# Designing a nanobody against a Cdc6 C-terminal domain-containing protein

The target is a Cdc6 C-terminal domain-containing protein from Halobacteria, possibly a single domain of it.

Target sequence: MQDELESLPTQSQLTLFSLLQLEAEGKTPCKRSDIYERYQLVANLIDTDIVSNRTIHDRISQLRLKGFIKHDERNDGIHGGSYYLYSLDIRQEIVENALQQSNARVSDLFEA

Starting nanobody, numbered sequentially like the target: QVQLQESGGGLVQAGGSLRLSCATSTHTLSGYSMAWFRQAPGKEREFVAVLFGRYRVADYANSVKNRFTISRDNAKNTVYLQMNSLKPEDTAVYYCAAQANNFNPNKPETYDNWGQGTQVTVSS

Predicted complex (target, then binder):
């Protein structure tokens, strides 16, 4: 689990970190757009490329298949359609430890 | 027991700047979520800014975004609030607060440790 997290591509790690932050704040379950909004701030903070919303959507799908995040389907009735809310599917401490020990850019998100 | 002390408050004209400090001599602030709240007369304490424990990421109340910056100097065991483009509605007593986790950062109830407050007054 921790080894798999540490080997994720940097942009997937930033996506996971963004959800980690939202969950630590008590703001999950949350929409994909909330994750993308936080991702943009996080990517800017460490001066890395900001990939498209579609790319982050694909990263979220991959993270879900690996069991790191989960979604809950919601329905706003006839007019609203279906959408997903996201949260971590592993303990926050595992994510924090793995990301803190990853590449230098991602570890720079953590207090020294 | 973390003991927090704010400083740097004062009187400033609208559009001016102030830098508040929050320090402790009794504990390392590393790992704590550090926040600023403010309270105007007759109002509830309101969230201003937080620097999350373990992370270099901050969050702000909408009313202060892009004007205020929270930061930390671990060597000095001090947290700062840089306040730019000050407005009369920023007038309040500003409180520094600390909690050992990151939960509900905009709720004063989650913070175990508080300073005594420092007055900021912004004249028009």
């Amino acid at each position: 689990m921790q080894d798999e997290l540490e080997s994720l591509p940097t942009q997937s790690q930033l996506t996971l970190f963004s959800l980690l932050q939202l969950e630590a704040e008590g703001k999950t379950p949350c929409k994909r757009s909330d994750i993308y909004e936080r991702y943009q701030l996080v990517a800017n903070l460490i001066d890395t490329d900001i990939v498209s919303n579609r790319t982050i959507h694909d990263r979220i799908s991959q993270l879900r298949l690996k069991g790191f995040i989960k979604h809950d389907e919601r329905n706003d009735g006839i007019h609203g359609g279906s959408y997903y809310l996201y949260s971590l599917d592993i303990r926050q401490e595992i994510v924090e430890n793995a990301l803190q020990q990853s590449n230098a850019r991602v570890s720079d998100l953590f207090e020294a | 027991q973390v003991q927090l002390q704010e400083s740097g408050g004062g009187l400033v004209q609208a559009g001016g700047s102030l830098r508040l400090s929050c320090a402790t001599s009794t504990h390392t602030l590393s790992g704590y979520s550090m926040a600023w709240f403010r309270q105007a007369p007759g109002k509830e304490r309101e969230f201003v800014a937080v620097l999350f424990g373990r992370y270099r990421v901050a969050d702000y109340a909408n009313s202060v975004k892009n004007r205020f910056t929270i930061s930390r100097d671990n060597a000095k065991n001090t947290v700062y609030l840089q306040m730019n483009s000050l407005k009369p509605e920023d007038t309040a007593v500003y409180y520094c607060a600390a909690q050992a986790n990151n939960f509900n950062p905009n709720k004063p109830e989650t913070y175990d440790n508080w300073g005594q407050g420092t007055q900021v007054t912004v004249s028009s």

Every structure and effect described here comes from computational prediction rather than measurement.

## Ser30→Arg, Tyr55→Gly, Val57→Glu

Problem: Does the nanobody mutant with Ser30→Arg in CDR1 and Tyr55→Gly and Val57→Glu in CDR2 improve predicted binding to the target?

Solution: No, it is a predicted regression. Neither the starting design nor the mutant settles into a reliable position on the target, so there are no contacts to explain the difference. The starting design stays.

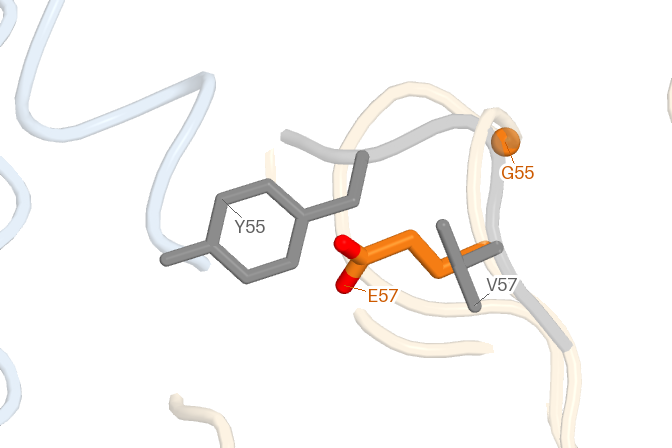
Tyr55→Gly and Val57→Glu, with the old binder overlaid on the new pose and no target residue near enough to draw; close-ups show old side chains in gray, new ones in orange and target residues in blue. Throughout, dashed lines are the polar contacts of just the one model drawn; the text counts only contacts that most of the models share.

## Tyr55→Asn, Arg56→Lys, Asp59→Arg

Problem: If Tyr55→Asn, Arg56→Lys and Asp59→Arg went into CDR2, would the modelled complex be more or less stable?

Solution: Less stable. The mutant gives up an aromatic ring and reverses a charge, but its placement is too uncertain to blame either change. It is set aside.

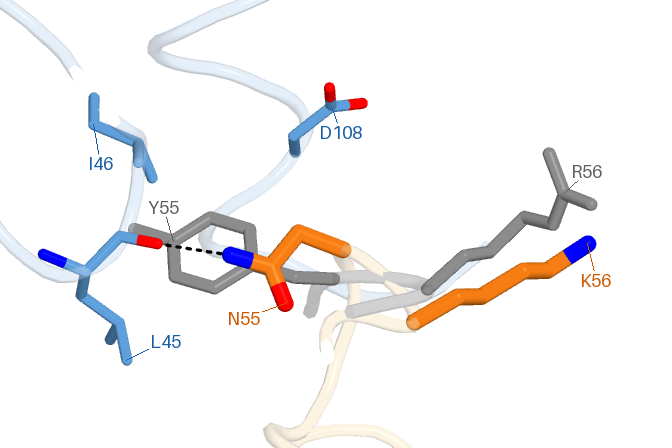
Tyr55→Asn and Arg56→Lys, with the old binder overlaid on the new pose, near target Leu45, Ile46 and Asp108.

## Arg56→Lys, Val57→Ala, Asn102→Ser

Problem: Do Arg56→Lys and Val57→Ala in CDR2, with Asn102→Ser in CDR3, favour predicted binding or disfavour it?

Solution: They disfavour it. All three shorten a side chain while broadly keeping its character. No dependable binding mode emerges, and none is kept.

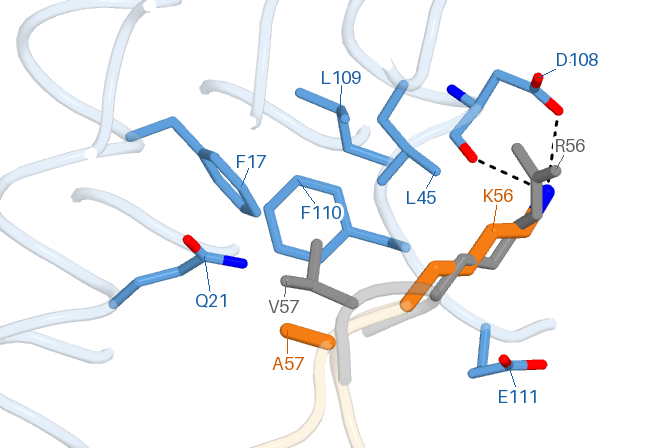
Arg56→Lys and Val57→Ala with target residues including Phe17, Gln21, Asp108 and Glu111.

## Tyr55→Trp, Arg56→His, Asn102→Gly

Problem: Is the mutant carrying Tyr55→Trp, Arg56→His and Asn102→Gly expected to bind better?

Solution: No, worse. CDR2 gains a larger ring and loses a dependable positive charge, while CDR3 gains flexibility. The docking remains uncertain, leaving the cause open and the starting design in place.

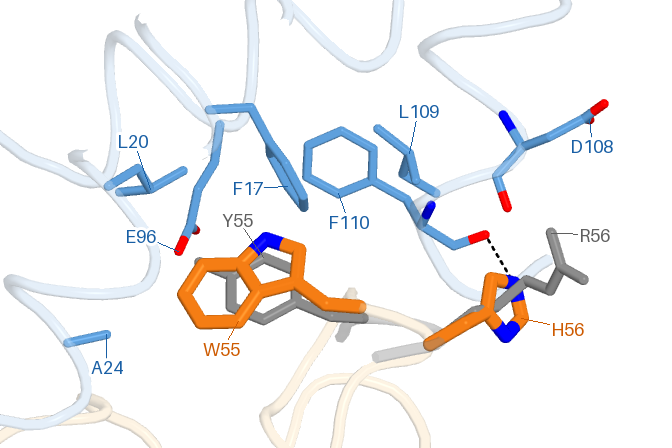
Tyr55→Trp and Arg56→His with target residues including Phe17, Leu20, Glu96 and Asp108.

## Gly31→Lys, Tyr55→Arg, Pro105→Ala

Problem: With Gly31→Lys, Tyr55→Arg and Pro105→Ala, one in each CDR, would the predicted complex gain or lose stability?

Solution: It would lose stability. Two extra positive charges might seem to suit an acidic target, but here they produce no convincing pose. The mutant is dropped.

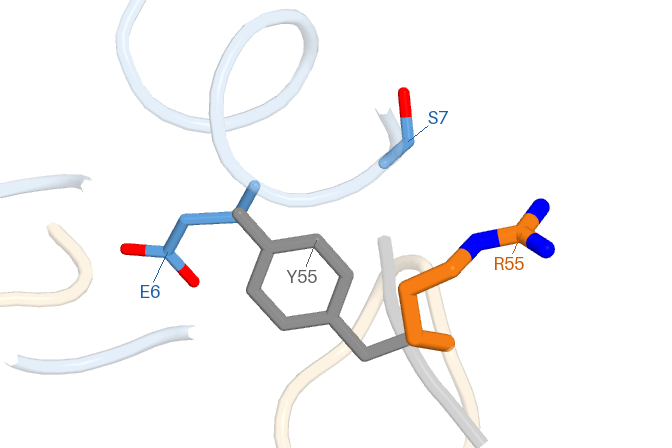
Tyr55→Arg, with the old binder overlaid on the new pose, near target Glu6 and Ser7.

## Ser30→Gly, Tyr55→Gly, Arg56→Gly

Problem: Do Ser30→Gly, Tyr55→Gly and Arg56→Gly help or hinder modelled binding?

Solution: They hinder it and are discarded. Glycines remove side chains and loosen loops, although without a trustworthy complex neither effect can be tied to the result.

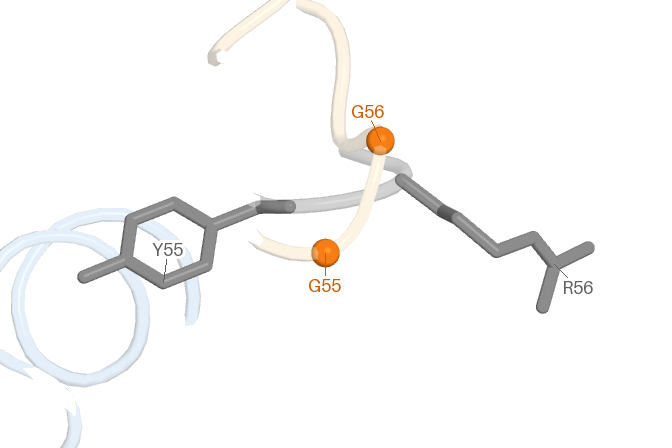
Tyr55→Gly and Arg56→Gly, with the old binder overlaid on the new pose and no target residue close enough to show.

## Arg54→Tyr, Val57→Asn, Pro105→Tyr

Problem: Do Arg54→Tyr and Val57→Asn in CDR2, with Pro105→Tyr in CDR3, represent an improvement in predicted binding?

Solution: No, a regression. Tyrosines offer broad surfaces for packing, yet the nanobody finds no well-defined site. The starting design remains the best design so far.

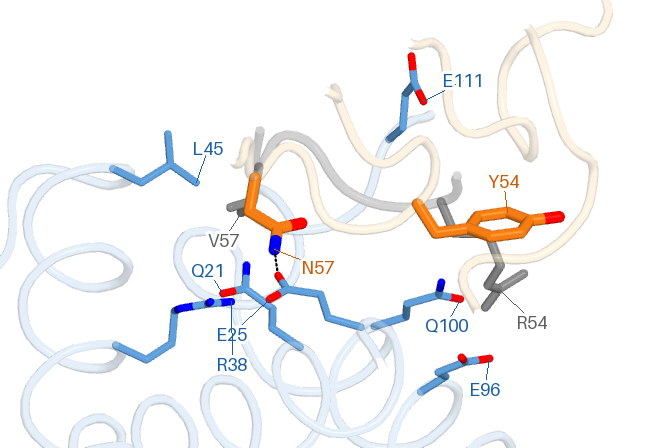
Arg54→Tyr and Val57→Asn with target residues including Gln21, Glu25, Leu45 and Glu111.

## Phe52→Tyr, Arg54→Asn, Phe103→Ile

Problem: If Phe52→Tyr and Arg54→Asn entered CDR2 and Phe103→Ile entered CDR3, would the computed complex be more or less stable?

Solution: Less stable. Binder position 52 stays aromatic and position 54 becomes smaller and neutral, but the pose is too doubtful to interpret. Nothing carries forward.

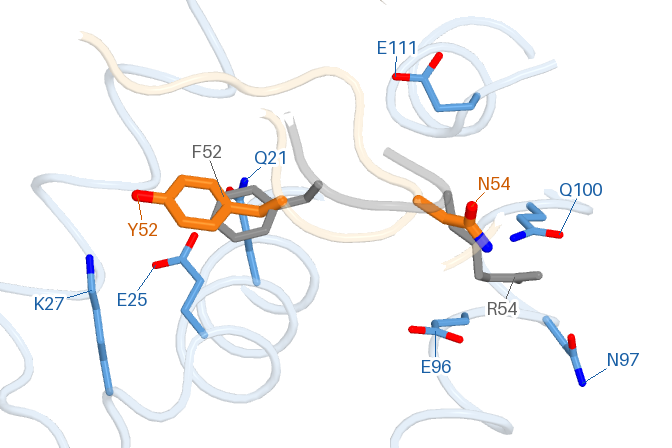
Arg54→Asn and Phe52→Tyr with target residues including Gln21, Glu25, Glu96 and Glu111.

## Phe52→Trp, Arg56→Thr, Pro105→Arg

Problem: Does combining Phe52→Trp, Arg56→Thr and Pro105→Arg favour or disfavour binding in the prediction?

Solution: It disfavours binding. The mutant adds bulk at position 52 and shifts a positive charge from CDR2 to CDR3. No reliable contacts account for the decline, and it is not retained.

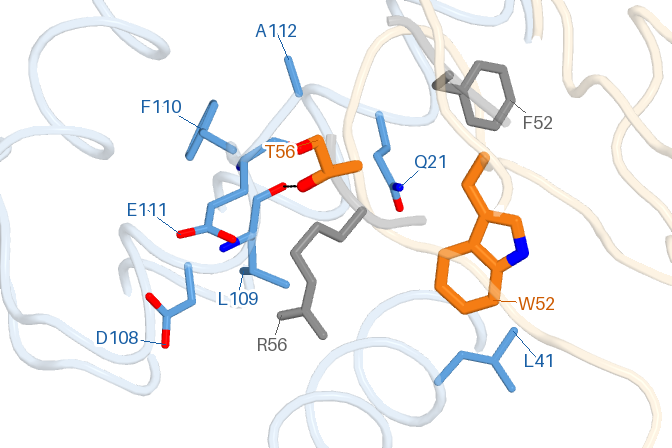
Arg56→Thr and Phe52→Trp with target residues including Gln21, Leu41, Asp108 and Glu111.

## Ser30→Val, Phe52→His, Tyr55→Lys

Problem: Is the Ser30→Val, Phe52→His, Tyr55→Lys mutant predicted to be a better binder?

Solution: No, a poorer one. Two large aromatic residues in CDR2 become more polar, and the placement on the target stays unresolved. The starting design stands.

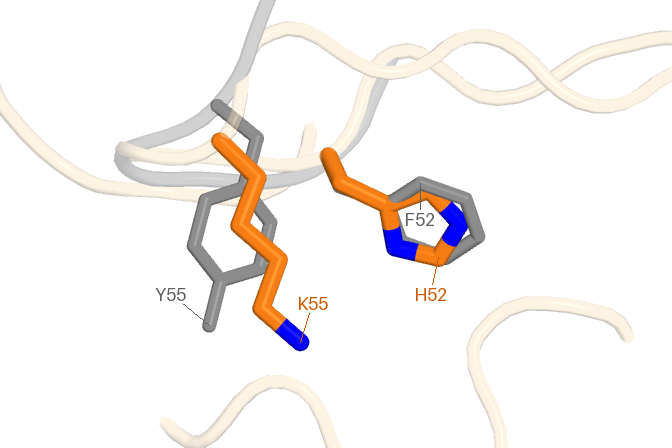
Tyr55→Lys and Phe52→His, with the old binder overlaid on the new pose and no target residue within drawing range.

## Phe52→Leu, Arg54→Gly

Problem: If Phe52→Leu and Arg54→Gly went into CDR2, would the modelled complex be more or less stable?

Solution: Far more stable. The nanobody now has a well-defined pose. Its Leu52 rests against target Glu25, and the backbone of its Gly54 makes hydrogen bonds with target Glu111, including one to that residue's backbone.

A plausible reading is that smaller residues let CDR2 come close enough for the main chains to pair. This fits the earlier mutants with rings at position 52 or with tyrosine or asparagine at 54, though neither substitution is tested alone. Both are kept in what is now the best design so far.

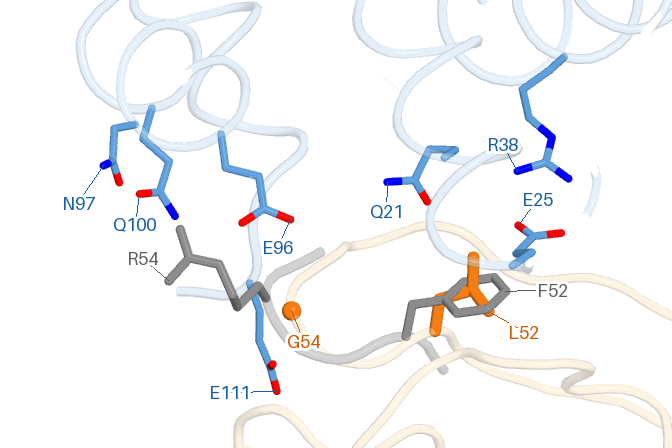
Arg54→Gly and Phe52→Leu with target residues including Gln21, Glu25 and Glu111.

## Val57→Leu, Ala58→Thr

Problem: Do Val57→Leu and Ala58→Thr in CDR2 favour predicted binding or disfavour it?

Solution: They disfavour it. Binder Val57 lies against target Phe17 and Gln21, and leucine keeps both contacts while also reaching target Leu45. Binder Ala58 grazes target Leu41, whereas threonine has no lasting contact.

The longer leucine may fit less comfortably, or the branched threonine may disturb the loop, but the contacts do not settle this. Touching more of the target is no guarantee of a better fit, and both substitutions are dropped.

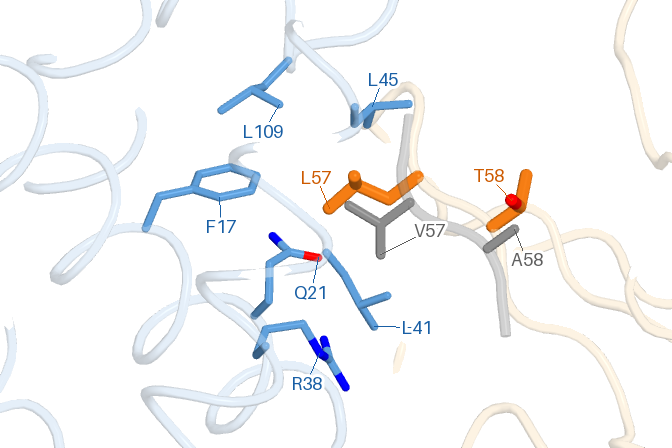
Val57→Leu and Ala58→Thr with target residues including Phe17, Gln21, Leu41 and Leu45.

## Ala100→Thr, Phe103→Leu, Asn104→Gly

Problem: Does the CDR3 mutant Ala100→Thr, Phe103→Leu, Asn104→Gly improve predicted binding?

Solution: Yes, an improvement, though the substituted residues' own contacts do not explain it. Binder position 100 stays off the target, Leu103 skims target Ala24, Glu25 and Gly26 as phenylalanine did, and Gly104 preserves the main-chain hydrogen bond with target Glu25.

The differences lie elsewhere. Binder Tyr55 now packs against target Ala24, binder Arg56 packs against target Glu111, and the backbone of binder Val57 hydrogen-bonds to target Gln21. Binder Gly31 loses its backbone hydrogen bond to target Glu111, and binder Asn102 eases away from target Ala24. A slimmer, more flexible CDR3 may let CDR2 seat better. All three substitutions carry forward.

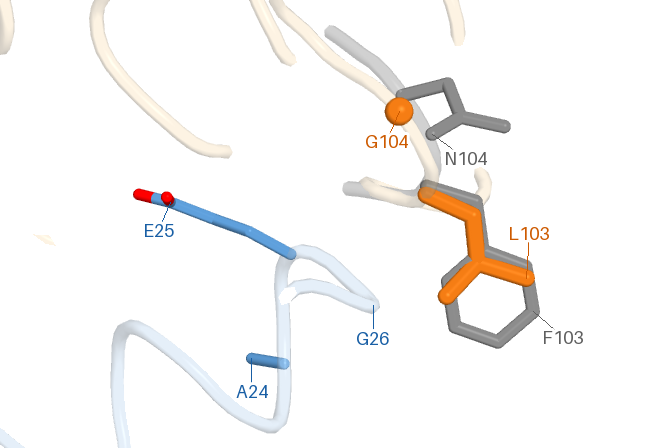
Phe103→Leu and Asn104→Gly beside target Ala24, Glu25 and Gly26.

## Gly54→Asn, Val57→Gln, Asn106→Asp

Problem: With Gly54→Asn and Val57→Gln in CDR2 and Asn106→Asp in CDR3, would the predicted complex be more or less stable?

Solution: Far less stable, and the defined pose disappears. Beforehand, binder Gly54 pairs with the backbone of target Glu111, and binder Asn106 hydrogen-bonds to target Lys27. Binder Val57 sits against a hydrophobic patch of target Phe17, Leu41, Val42 and Leu45.

Asparagine could crowd the close backbone approach, and glutamine's polar amide is a poor match for that patch. Either could be responsible, but the three changes cannot be separated here. None is kept.

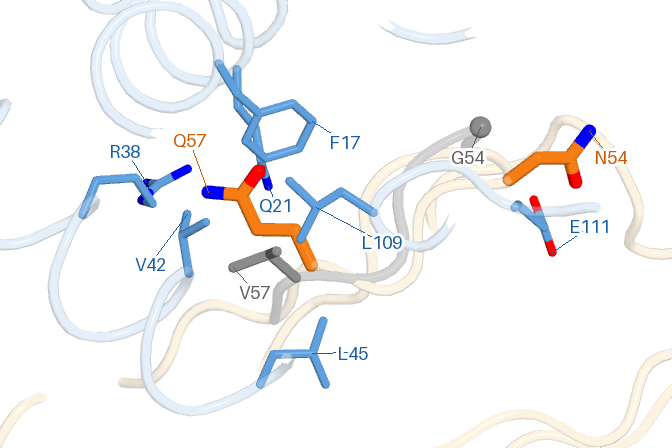
Val57→Gln and Gly54→Asn, with the mutant overlaid on the earlier design's pose, near target residues including Phe17, Val42, Leu45 and Glu111.

## Asn102→Arg, Leu103→Arg, Asn106→Asp

Problem: Do Asn102→Arg, Leu103→Arg and Asn106→Asp in CDR3 favour or disfavour modelled binding?

Solution: They favour it. Binder Asn102 only brushes target Ala24 and Glu25, whereas the longer arginine forms a salt bridge with target Glu96. Binder Asp106 turns the hydrogen bond with target Lys27 into another salt bridge. Binder Arg103 remains peripheral, lightly touching the target from Glu23 to Gly26, and binder Asp59 gains packing against target Arg38.

Matching opposite charges is the likely benefit, though no single substitution can claim it. Asp106 is tolerated here, which points toward the CDR2 changes as the trouble in the previous mutant. This becomes the best design so far.

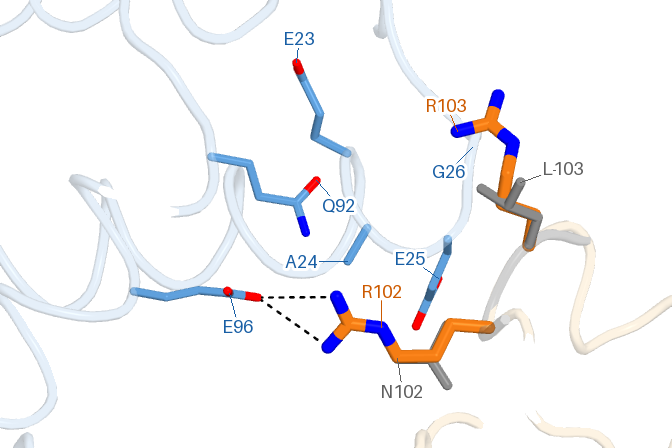
Asn102→Arg and Leu103→Arg with target residues including Glu23, Glu25, Gln92 and Glu96.

## Gly53→Ala, Gln99→Lys, Lys107→Ala

Problem: Does Gly53→Ala in CDR2, together with Gln99→Lys and Lys107→Ala in CDR3, improve predicted binding?

Solution: No; binding is expected to be neither better nor worse. None of these positions touches the target consistently, before or after, and the net charge is unchanged. Binder Leu52 and Val57 gain packing against target Gln21, as does binder Arg102 against target Ala24, without apparent benefit. The mutant is not adopted.

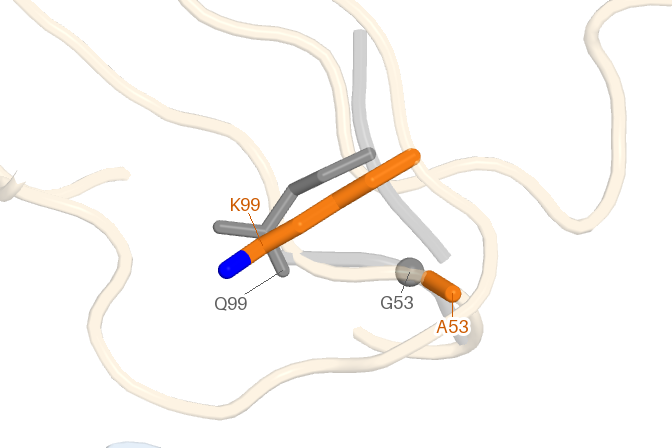
Gly53→Ala and Gln99→Lys, with no target residue near enough to appear.

## Gly31→Ser, Gly53→Ala, Gln99→Lys

Problem: If Gly31→Ser, Gly53→Ala and Gln99→Lys went into the binder, would the computed complex be more or less stable?

Solution: Much less stable. None of the three holds a contact with the target, yet the interface shifts. Binder Gly104 loses its main-chain hydrogen bond with target Glu25, binder Val57 leaves target Leu41, and the binder's framework Arg72 stops packing against target Glu111.

New packing of binder Leu52, Val57 and Asp59 against target Ala24, Gln21 and Glu25, respectively, does not compensate. The effect seems indirect, perhaps through loop shape, and the mutant is rejected.

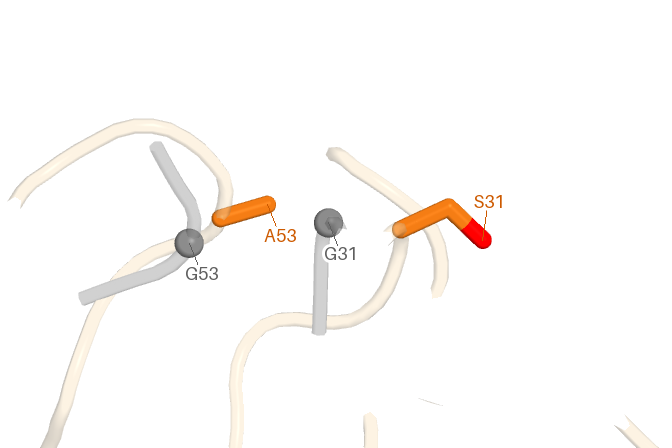
Gly31→Ser and Gly53→Ala, with no target residue close enough to draw.

## Gly31→Ser, Gly53→Ala

Problem: Do Gly31→Ser and Gly53→Ala on their own favour predicted binding or disfavour it?

Solution: Neither, it seems, and they are not kept. Both residues still lack a stable contact, while binder Ser30 gains packing against target Glu111.

This mutant differs from the previous one only by lacking Gln99→Lys, so that substitution accounts for the large drop in this background. Yet Lys99 is tolerated alongside Gly31 and Ala107. It may unsettle CDR3 only when Lys107 or Ser31 is also present.

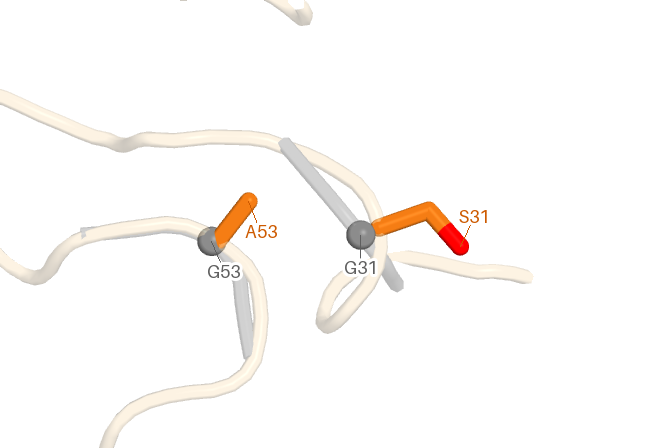
Gly31→Ser and Gly53→Ala, shown without target residues because none lies close enough.

## What this target wants from a binder

The best design overall carries Phe52→Leu, Arg54→Gly, Ala100→Thr, Asn102→Arg, Phe103→Arg, Asn104→Gly and Asn106→Asp. It has a confidently modelled interface and is predicted to bind far better than the starting nanobody.

Final sequence: QVQLQESGGGLVQAGGSLRLSCATSTHTLSGYSMAWFRQAPGKEREFVAVLLGGYRVADYANSVKNRFTISRDNAKNTVYLQMNSLKPEDTAVYYCAAQTNRRGPDKPETYDNWGQGTQVTVSS

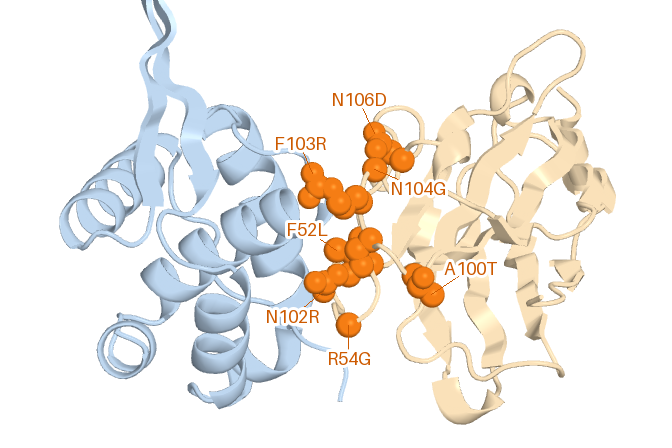
The whole final complex, with the target in pale blue, the binder in pale orange and side chains that differ from the start as orange spheres.

The predictions favour a compact CDR2 at the centre of the interface, with Leu52 against target Glu25 and Gly54 paired with the backbone of target Glu111. Binder Tyr55 lays its ring against target Phe17, Leu20, Gln21 and Phe110 and hydrogen-bonds to target Glu96. The small hydrophobic Val57 of the binder meets target Phe17, Leu41 and Val42. Binder Arg56 runs along the target from Asp108 to Glu111, forming a salt bridge with Asp108 and a main-chain hydrogen bond with Leu109.

Around this core, the predictions favour complementary charges. Binder Arg102 pairs with target Glu96, and binder Asp106 with target Lys27. Binder Asp59 pairs with target Lys27 and Arg38, despite lying near the like-charged target Glu25. The framework's Arg72 and Asn74 hold target Glu111, while CDR3's Gly104 and Pro105 meet target Glu25 through a backbone bond and packing.

The predictions argue against rings at binder position 52, side chains at 54, longer or polar residues at 57, and lysine at 99 when Ser31, Ala53 and Lys107 accompany it. Most of these warnings rest on combined substitutions, so they are guides to fit rather than firm rules for single residues.